Biochemist: The target is a PepSY domain-containing protein from Pseudomonadota: MKAVLTLIALTTSLSALAAPDCTSEPKSKWMPEAKLQEKLKAEGYQIKKFKVEDSCYEIYGRDKAGKKVEIYFNPVNGDVVKSKSES

The starting binder is a nanobody: EVQLVESGGGLVKPGGSLRLSCAASGFTFSKSWMAWFRQAPGKEREFVSAIDADGLINYVDSVKGRFTISRDNAKNSLYLQMNSLRAEDTAVYYCAAEPDPDTDINADDYWGQGTLVTVSS

Predicted complex (target, then binder):
């Protein structure tokens, strides 16, 4: 019923509720935020929000085709750990 | 209430030019992501160009070098200058907006009602 879906259902938003584990390295090893942002802009991302979330760098924005994206990056090397795009 | 009103569409011969405008109201325009999409008869709506609050611009490949997107934050207006128009540019052109820097990637964008561009001899 509604209550069960409310407890679990933030299921469409559960994929957005908690950051994945992106790195175990201390923040002293993380690349500067600006470096990742410049790389993403050069790849055609339009960044709406850039966040530090737990062990991750996270963006909300648009890819070069205008699709909404939410992406979590390993802040040490800039690799994508998890990504989600609008359908 | 968010409102987007397109204008500037019309009939033009191949090789001609048009300038589209989109008047926006009901949100903080200077913080918005703004875009043009188009839909030809019988086809899916396709991305044309976008400009974010920082002024970063994307174009679909088929319009690069011919179309120029711009924004005027003082006038709450988005523009699309279309040069060297071709028959395949015939479509209804839509202004789209993401006003709020909300993180919900499933929330719909806002859309105008469109302006028709017809490129024909």
């Amino acid at each position: 019923m509604k209550a069960v879906l409310t407890l679990i259902a933030l299921t469409t938003s559960l994929s957005a509720l908690a950051a994945p584990d992106c790195t175990s390295e201390p923040k002293s090893k993380w690349m500067p935020e600006a470096k990742l942002q410049e790389k993403l802009k050069a790849e055609g991302y339009q960044i709406k929000k850039f966040k530090v979330e737990d062990s991750c760098y996270e963006i909300y924005g648009r890819d070069k085709a205008g699709k909404k994206v939410e992406i979590y990056f390993n802040p040490v090397n800039g690799d994508v750990v998890k990504s989600k795009s609008e359908s | 209430e968010v409102q987007l009103v397109e204008s500037g569409g019309g009939l033009v011969k191949p090789g001609g030019s048009l300038r589209l405008s989109c008047a926006a109201s009901g949100f903080t325009f200077s913080k918005s992501w703004m875009a043009w999409f188009r839909q030809a008869p019988g086809k899916e709506r396709e991305f044309v160009s976008a400009i974010d609050a920082d002024g970063l611009i994307n174009y679909v490949d088929s319009v690069k070098g011919r179309f120029t997107i711009s924004r005027d934050n003082a006038k709450n207006s988005l523009y699309l200058q279309m040069n060297s128009l071709r028959a395949e540019d015939t479509a209804v052109y839509y202004c789209a907006a993401e006003p709020d820097p909300d993180t919900d990637i499933n929330a719909d964008d806002y859309w105008g009602q469109g302006t028709l561009v017809t490129v024909s001899s």

Where do they meet?

Structural biologist: Mostly on the target's strands and adjoining loops. The site is rich in positive charge, including Lys48, Arg62 and Lys68, and also presents Gln46 and Tyr60. All three nanobody binding loops, CDR1 to CDR3, take part. Numbering runs sequentially along each chain, without an antibody scheme. Every structure and outcome here is a prediction, with no measurement behind it.

Biochemist: With the starting nanobody as the template, what does Leu56→Ser + Asp102→Thr do?

Structural biologist: It is predicted to improve binding and becomes the template. In CDR2, Ser56 keeps the backbone hydrogen bond to target Gln46 but gives up leucine's packing against that residue and target Lys41. Position 102 in CDR3 only grazes the target before and after. Binder Ala50 gains a backbone bond to Gln46, though the contacts do not show which mutation helps.

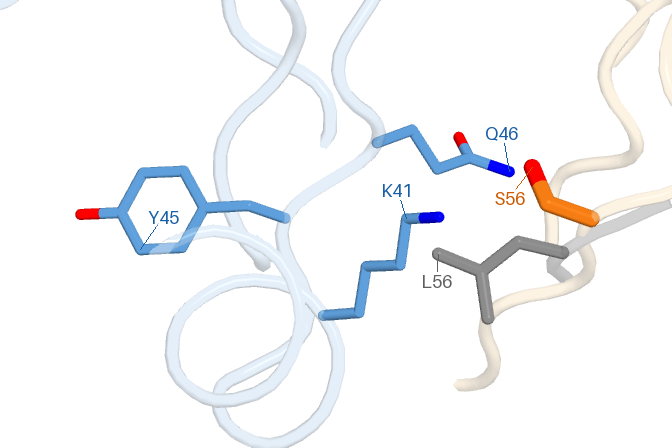
Leu56→Ser near target Lys41, Tyr45 and Gln46, with the old side chain gray, the new one orange and target residues blue. Each close-up shows one of several predicted models, with close polar atoms joined by dashes; only those that persist from model to model count as bonds in the text.

Biochemist: What about Asn58→Pro + Asp109→Glu?

Structural biologist: The pair is predicted to be neutral, so the template stays. In CDR2, Pro58 still rests against target Gly44 and Gln46 but cannot donate asparagine's hydrogen bond to the Gly44 backbone. In CDR3, Glu109 keeps the salt bridge to target Arg62 and loses the one to Lys68. New backbone bonds from binder Thr102 and Asp104 to that lysine may compensate.

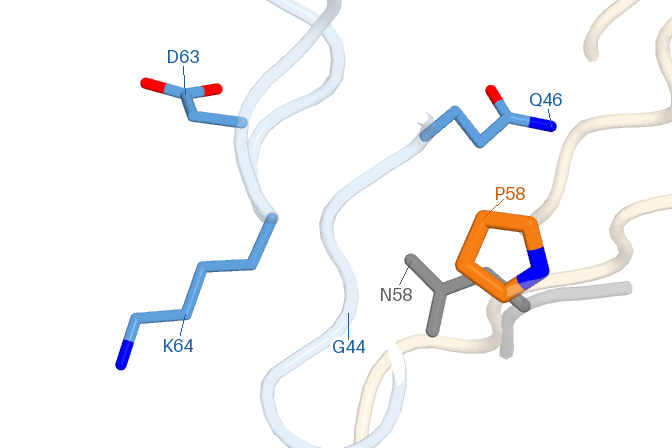
Asn58→Pro beside target Gly44, Gln46, Asp63 and Lys64.

Biochemist: And Glu98→Tyr + Asp104→Trp, both in CDR3?

Structural biologist: That mutant is strongly disfavored by the calculation, which finds no reliable binding arrangement. Glu98 in the template forms salt bridges with target Lys48, Arg62 and Lys68, while Asp104 just brushes the last. Exchanging both acids for bulky aromatics probably spoils the match to this basic patch.

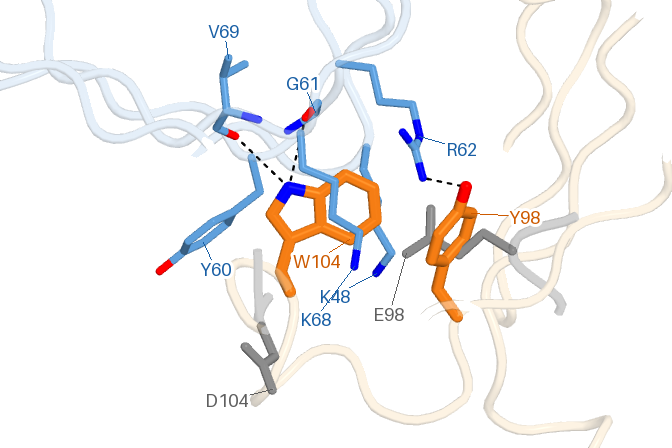
Glu98→Tyr + Asp104→Trp among target Lys48, Tyr60, Arg62 and Lys68.

Biochemist: How does Ile105→Thr + Asp109→Asn fare?

Structural biologist: The predicted effect is negative. Ile105 in CDR3 lies against target Lys68, Val69, Lys84 and Ser85. With the smaller, polar threonine, in a shifted pose, it meets target Lys49 and Tyr60 and makes a backbone bond to Lys68. Asn109 offers only a hydrogen bond to target Arg62 in place of aspartate's salt bridges. Either loss could matter.

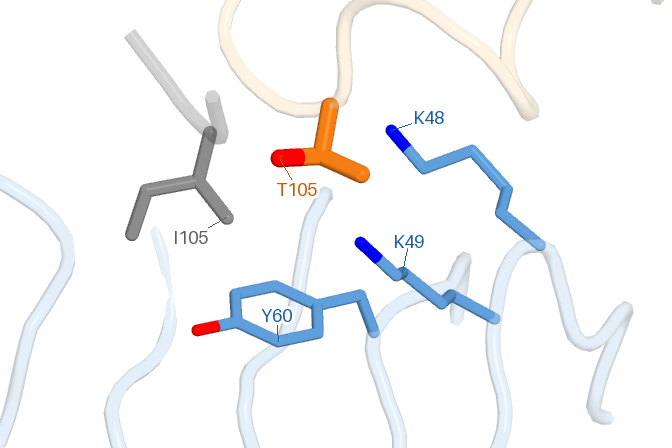
Ile105→Thr with target Lys48, Lys49 and Tyr60, the old binder overlaid on the new pose.

Biochemist: What happens with Thr102→Leu + Asp104→Met?

Structural biologist: It is predicted to impair binding. Neither position makes much contact, and the larger hydrophobic side chains find no real packing. The binder shifts, losing the Glu98 bridge to target Lys48, the Ala50 bond to target Gln46 and the Ile105 contact with target Val69. The harm may be indirect, through the shape of CDR3.

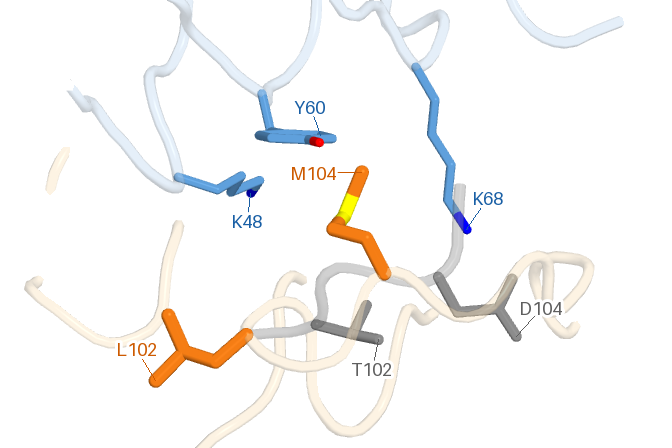
Thr102→Leu + Asp104→Met near target Lys48, Tyr60 and Lys68.

Biochemist: And Trp33→Gln + Asn58→Thr?

Structural biologist: This is predicted to destabilize the complex greatly, and no dependable pose emerges. Trp33 in CDR1 hydrogen-bonds to target Gln46 and lies against Lys48 and Arg62. Glutamine can donate a hydrogen bond but lacks a broad ring for those long side chains to rest on. Thr58 may also miss asparagine's bond to target Gly44.

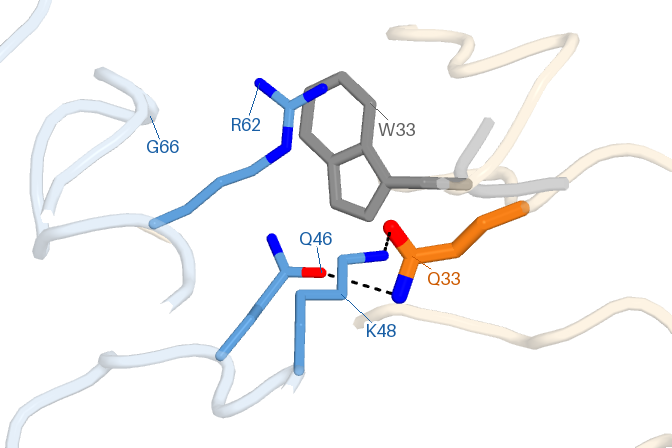
Trp33→Gln with target Gln46, Lys48, Arg62 and Gly66.

Biochemist: What about Trp33→Glu + Asn58→Tyr at the same positions?

Structural biologist: It is predicted to be severely deleterious, again without a trustworthy pose. An acid might seem suited to target Lys48 and Arg62, but it probably cannot replace the indole's packing. Tyr58 also adds bulk where asparagine meets target Gly44, so the blame cannot be divided.

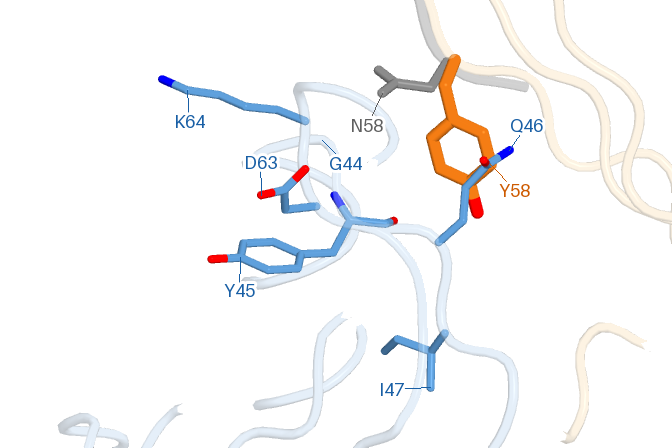
Asn58→Tyr near target Gly44, Gln46 and Lys64, the mutant overlaid on the earlier design's pose.

Biochemist: What does Pro101→Asp + Ala107→Gly do in CDR3?

Structural biologist: The calculation favors it, making it the new template. Position 101 has no lasting target contact with either side chain, and Gly107 keeps alanine's backbone bond to target Lys68. Elsewhere, binder Trp33 gains packing with target Gly66, and binder Asp52 and Ser56 add contacts to target Gln46, although Glu98 loses its Lys68 bridge. Extra negative charge or a freer loop might help, but the local contacts do not explain it.

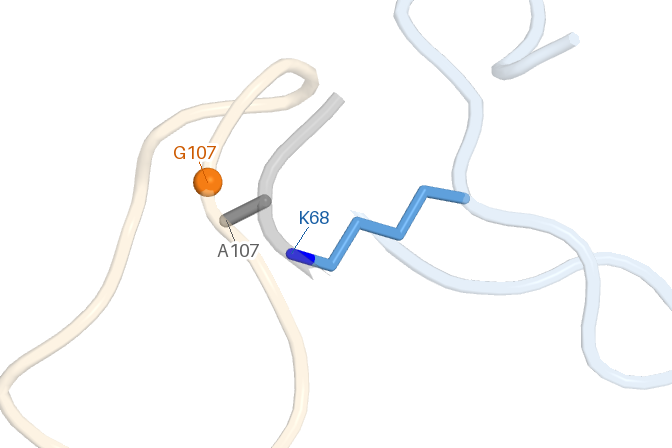
Ala107→Gly beside target Lys68.

Biochemist: How about Ile57→Met + Ile105→Val?

Structural biologist: Binding is predicted to be impaired. Position 57 in CDR2 only skims target Gln46 either way. The shorter Val105 keeps most of isoleucine's neighbors but trades target Ser85 for Tyr60. Binder Trp33 also parts from target Gly66, and Ser56 loses its side-chain bond to target Gln46, suggesting a looser fit overall.

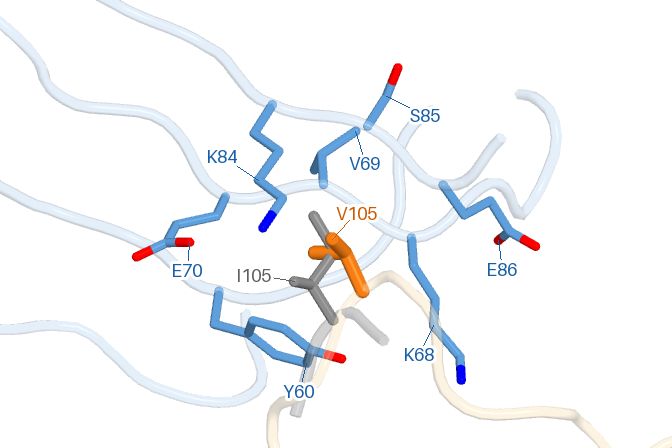
Ile105→Val among target Tyr60, Lys68, Val69, Glu70, Lys84 and Ser85.

Biochemist: And Ile51→Leu + Thr102→Trp?

Structural biologist: That pair is predicted to be deleterious. Position 51 in CDR2 hardly reaches the target. In this template, Thr102 hydrogen-bonds to target Lys48 through both backbone and side chain. Tryptophan replaces those bonds with packing on target Lys48, Tyr60, Gly61 and Lys68, while binder Pro99 loses its backbone bond to Lys48 and Asp109 its bridge to Lys68. The added surface apparently does not repay the polar losses.

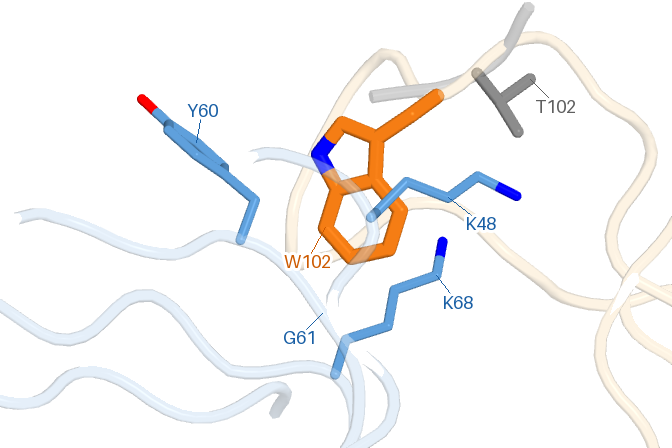
Thr102→Trp with target Lys48, Tyr60, Gly61 and Lys68.

Biochemist: What comes of Pro99→Asp + Asp109→Asn?

Structural biologist: The predicted effect is negligible, and the template is unchanged. Asp99 preserves the backbone bond to target Lys48. Asn109 trades bridges to target Arg62 and Lys68 for a hydrogen bond to the arginine, but binder Glu98 regains Lys68. CDR3 keeps its net charge, which may explain the tolerance.

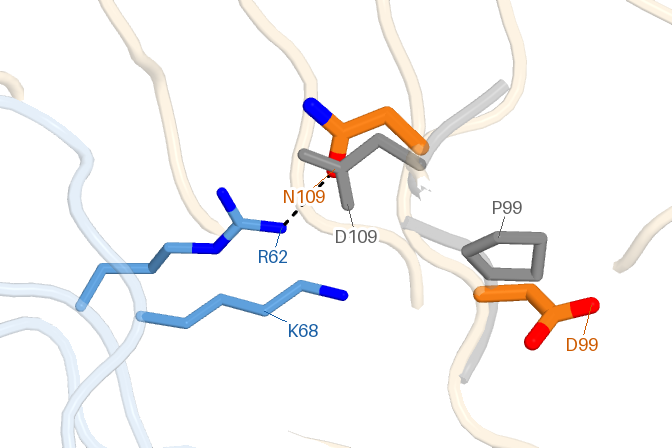
Pro99→Asp + Asp109→Asn with target Arg62 and Lys68.

Biochemist: And in CDR2, Asp52→Ser + Asn58→Glu?

Structural biologist: The calculation disfavors it heavily. Ser52 loses most of aspartate's contact with target Gln46. Glu58 lies against target Gly44 and Gln46 but no longer bonds to the Gly44 backbone or touches Lys64. Binder Ser56 loses its side-chain bond to Gln46 too, so several losses around one target segment probably add up.

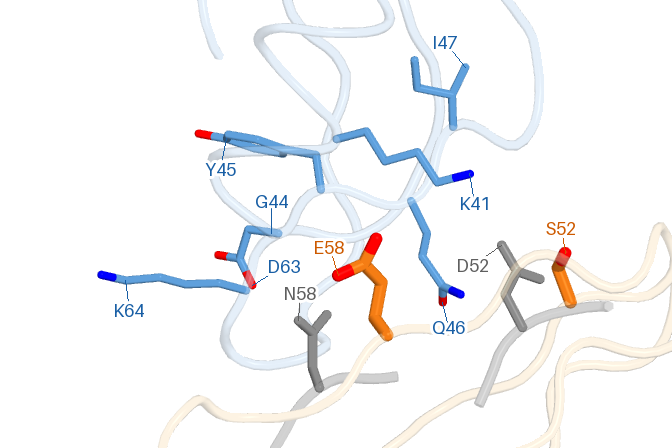
Asp52→Ser + Asn58→Glu near target Lys41, Gly44, Gln46 and Lys64.

Biochemist: What about Ser56→Thr + Asp109→Glu?

Structural biologist: The predicted effect is sharply negative, and the binder cannot be placed with confidence. Threonine adds a branch where Ser56 bonds to target Gln46, and glutamate lengthens the acid bridging target Arg62 and Lys68. Glu109 is tolerated alongside Pro58, which casts suspicion on Thr56, though that comparison involves another template.

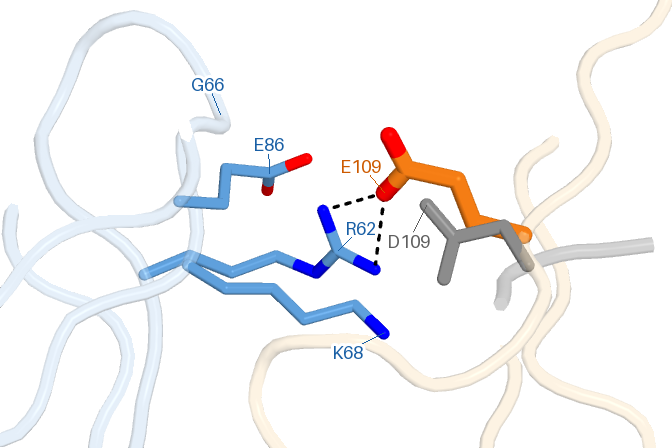
Asp109→Glu among target Arg62, Gly66, Lys68 and Glu86.

Biochemist: Ser56→Leu + Gly107→Ala restores two starting residues. How does it compare?

Structural biologist: It is predicted to stabilize the complex and takes over as the template. Leu56 gives up serine's side-chain hydrogen bond but keeps the backbone bond to target Gln46 and packs against Lys41 and Gln46, whose methylene groups plausibly suit leucine. Ala107 retains the backbone bond to target Lys68. Binder Ala50 regains its bond to Gln46, and Thr103 settles against target Tyr60.

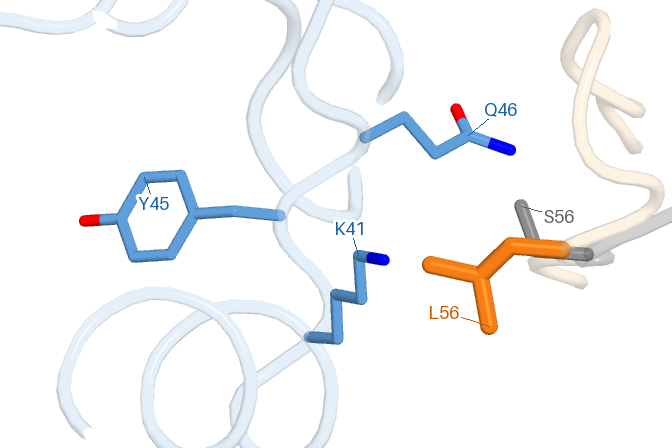
Ser56→Leu beside target Lys41, Tyr45 and Gln46.

Biochemist: And Trp33→Gln + Thr103→Tyr?

Structural biologist: It is predicted to impair binding drastically, leaving no credible pose. The indole that bonds to target Gln46 and covers Arg62 and Gly66 is gone, and a much larger residue replaces Thr103 beside target Tyr60. Every mutant lacking Trp33 behaves this way, which implicates it, although each carries a second mutation.

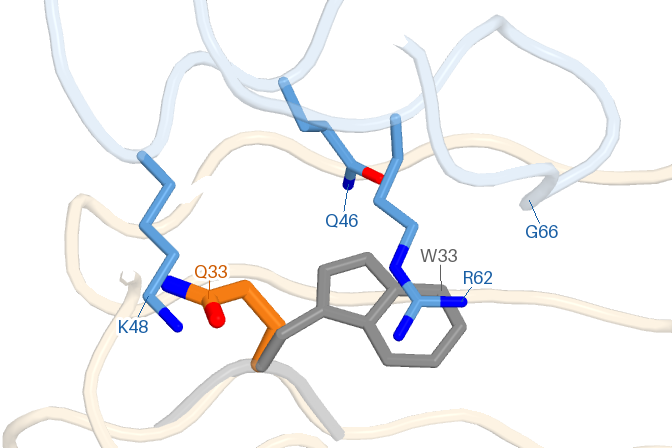
Trp33→Gln with target Gln46, Lys48, Arg62 and Gly66, the mutant overlaid on the earlier design's pose.

Biochemist: How does Asn58→Leu + Thr102→Gln do?

Structural biologist: It is disfavored by the calculation. Leu58 contacts target Gly44 and Gln46 but lacks the amide that bonds to the Gly44 backbone. Gln102 keeps the backbone bond to target Lys48, while neighboring Thr103 moves from target Tyr60 to Lys49. Since the neutral Pro58 mutant also lacks the Gly44 bond, that loss may not be the whole explanation.

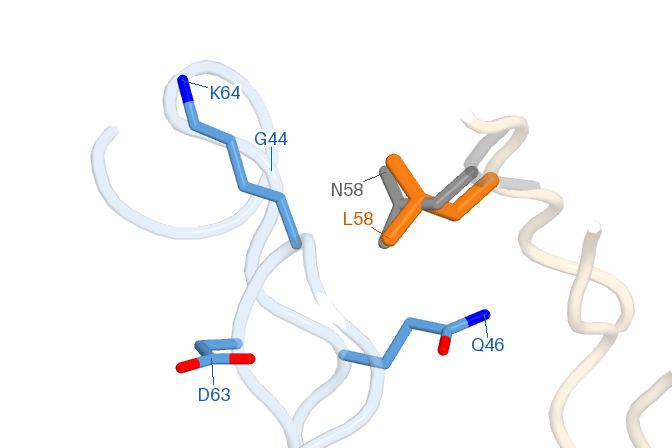
Asn58→Leu near target Gly44, Gln46, Asp63 and Lys64.

Biochemist: What about Leu56→Ser + Ile105→Val?

Structural biologist: Together they are predicted to destabilize the complex. Ser56 exchanges packing against target Lys41 and Gln46 for a side-chain bond to the glutamine, and binder Ala50 loses its bond there. Val105 picks up target Lys68, Val69 and Glu70 but leaves Ser85. Both Val105 mutants fall behind, hinting that isoleucine's extra reach matters.

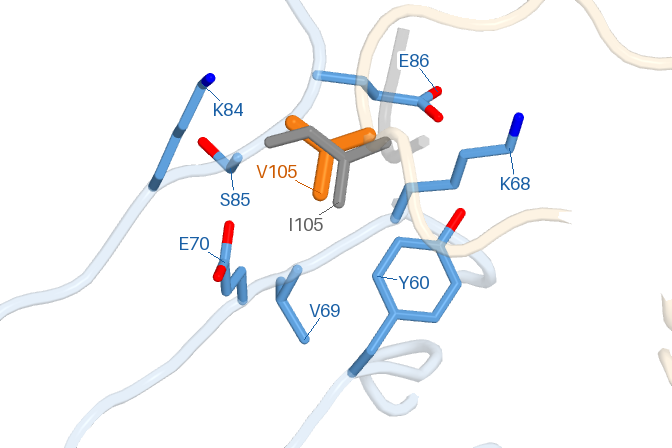
Ile105→Val with target Tyr60, Lys68, Val69, Glu70, Lys84 and Ser85.

Biochemist: And Ile51→Phe + Leu56→Ile?

Structural biologist: That is predicted to be highly deleterious. Phe51, like isoleucine, scarcely meets target Gln46. Ile56 keeps its packing and backbone bond there but loses target Lys41. So small a contact change hardly explains so large an effect. Phenylalanine might strain CDR2 internally, or branching near the backbone might suit position 56 poorly, as the Thr56 mutant also suggests.

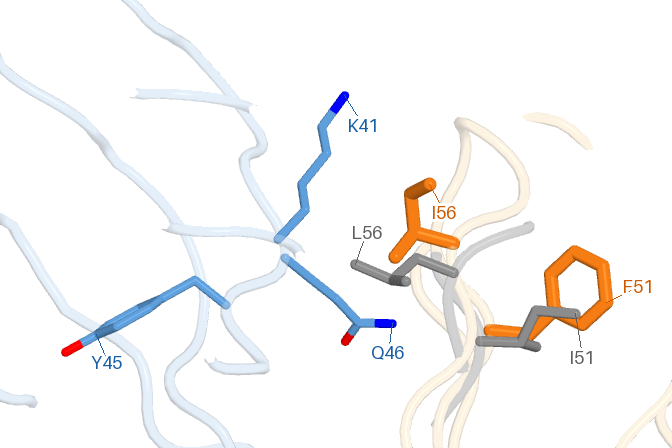
Ile51→Phe + Leu56→Ile near target Lys41, Tyr45 and Gln46.

Biochemist: Which design comes out best overall?

Structural biologist: The template produced by Ser56→Leu + Gly107→Ala: EVQLVESGGGLVKPGGSLRLSCAASGFTFSKSWMAWFRQAPGKEREFVSAIDADGLINYVDSVKGRFTISRDNAKNSLYLQMNSLRAEDTAVYYCAAEPDDTTDINADDYWGQGTLVTVSS

It differs from the start only by Pro101→Asp + Asp102→Thr, yet is predicted to bind far better, with a confidently modelled interface. Binder Pro99 and Thr102 now make backbone bonds to target Lys48, suggesting a better-seated CDR3, though neither mutation can take the credit alone.

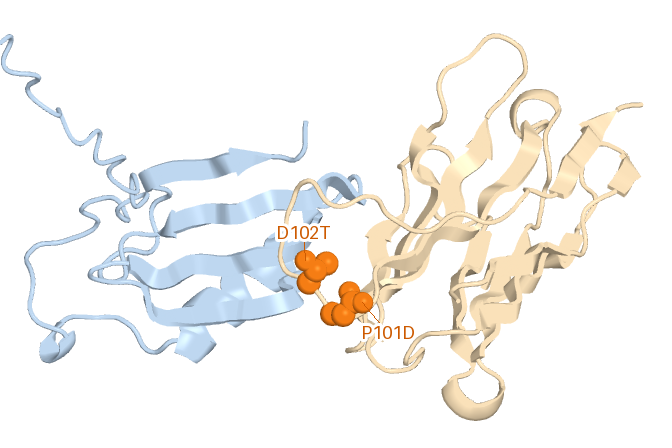
The final complex, with the target pale blue, the binder pale orange and side chains that differ from the start as orange spheres.

Biochemist: So what does this target want from a binder?

Structural biologist: The predictions favor a broad aromatic, Trp33, against target Gln46, Arg62 and Gly66, with framework Phe47 beside target Ala65 and Gly66. In CDR2 they favor Asp52 and hydrophobic Leu56 around target Gln46, and the small amide of Asn58 at target Gly44. In CDR3 they favor acids, Glu98 and Asp109, facing target Lys48, Arg62 and Lys68, with backbone bonds to both lysines, compact threonines at 102 and 103, and Ile105 against target Tyr60, Lys84 and Ser85. Position 109 shows some latitude.

Because the mutations come in pairs, the cautions are inferences. The predictions argue against replacing Trp33 or Glu98, shrinking Ile105, placing threonine or isoleucine at 56, and loading 102 or 104 with large hydrophobic side chains.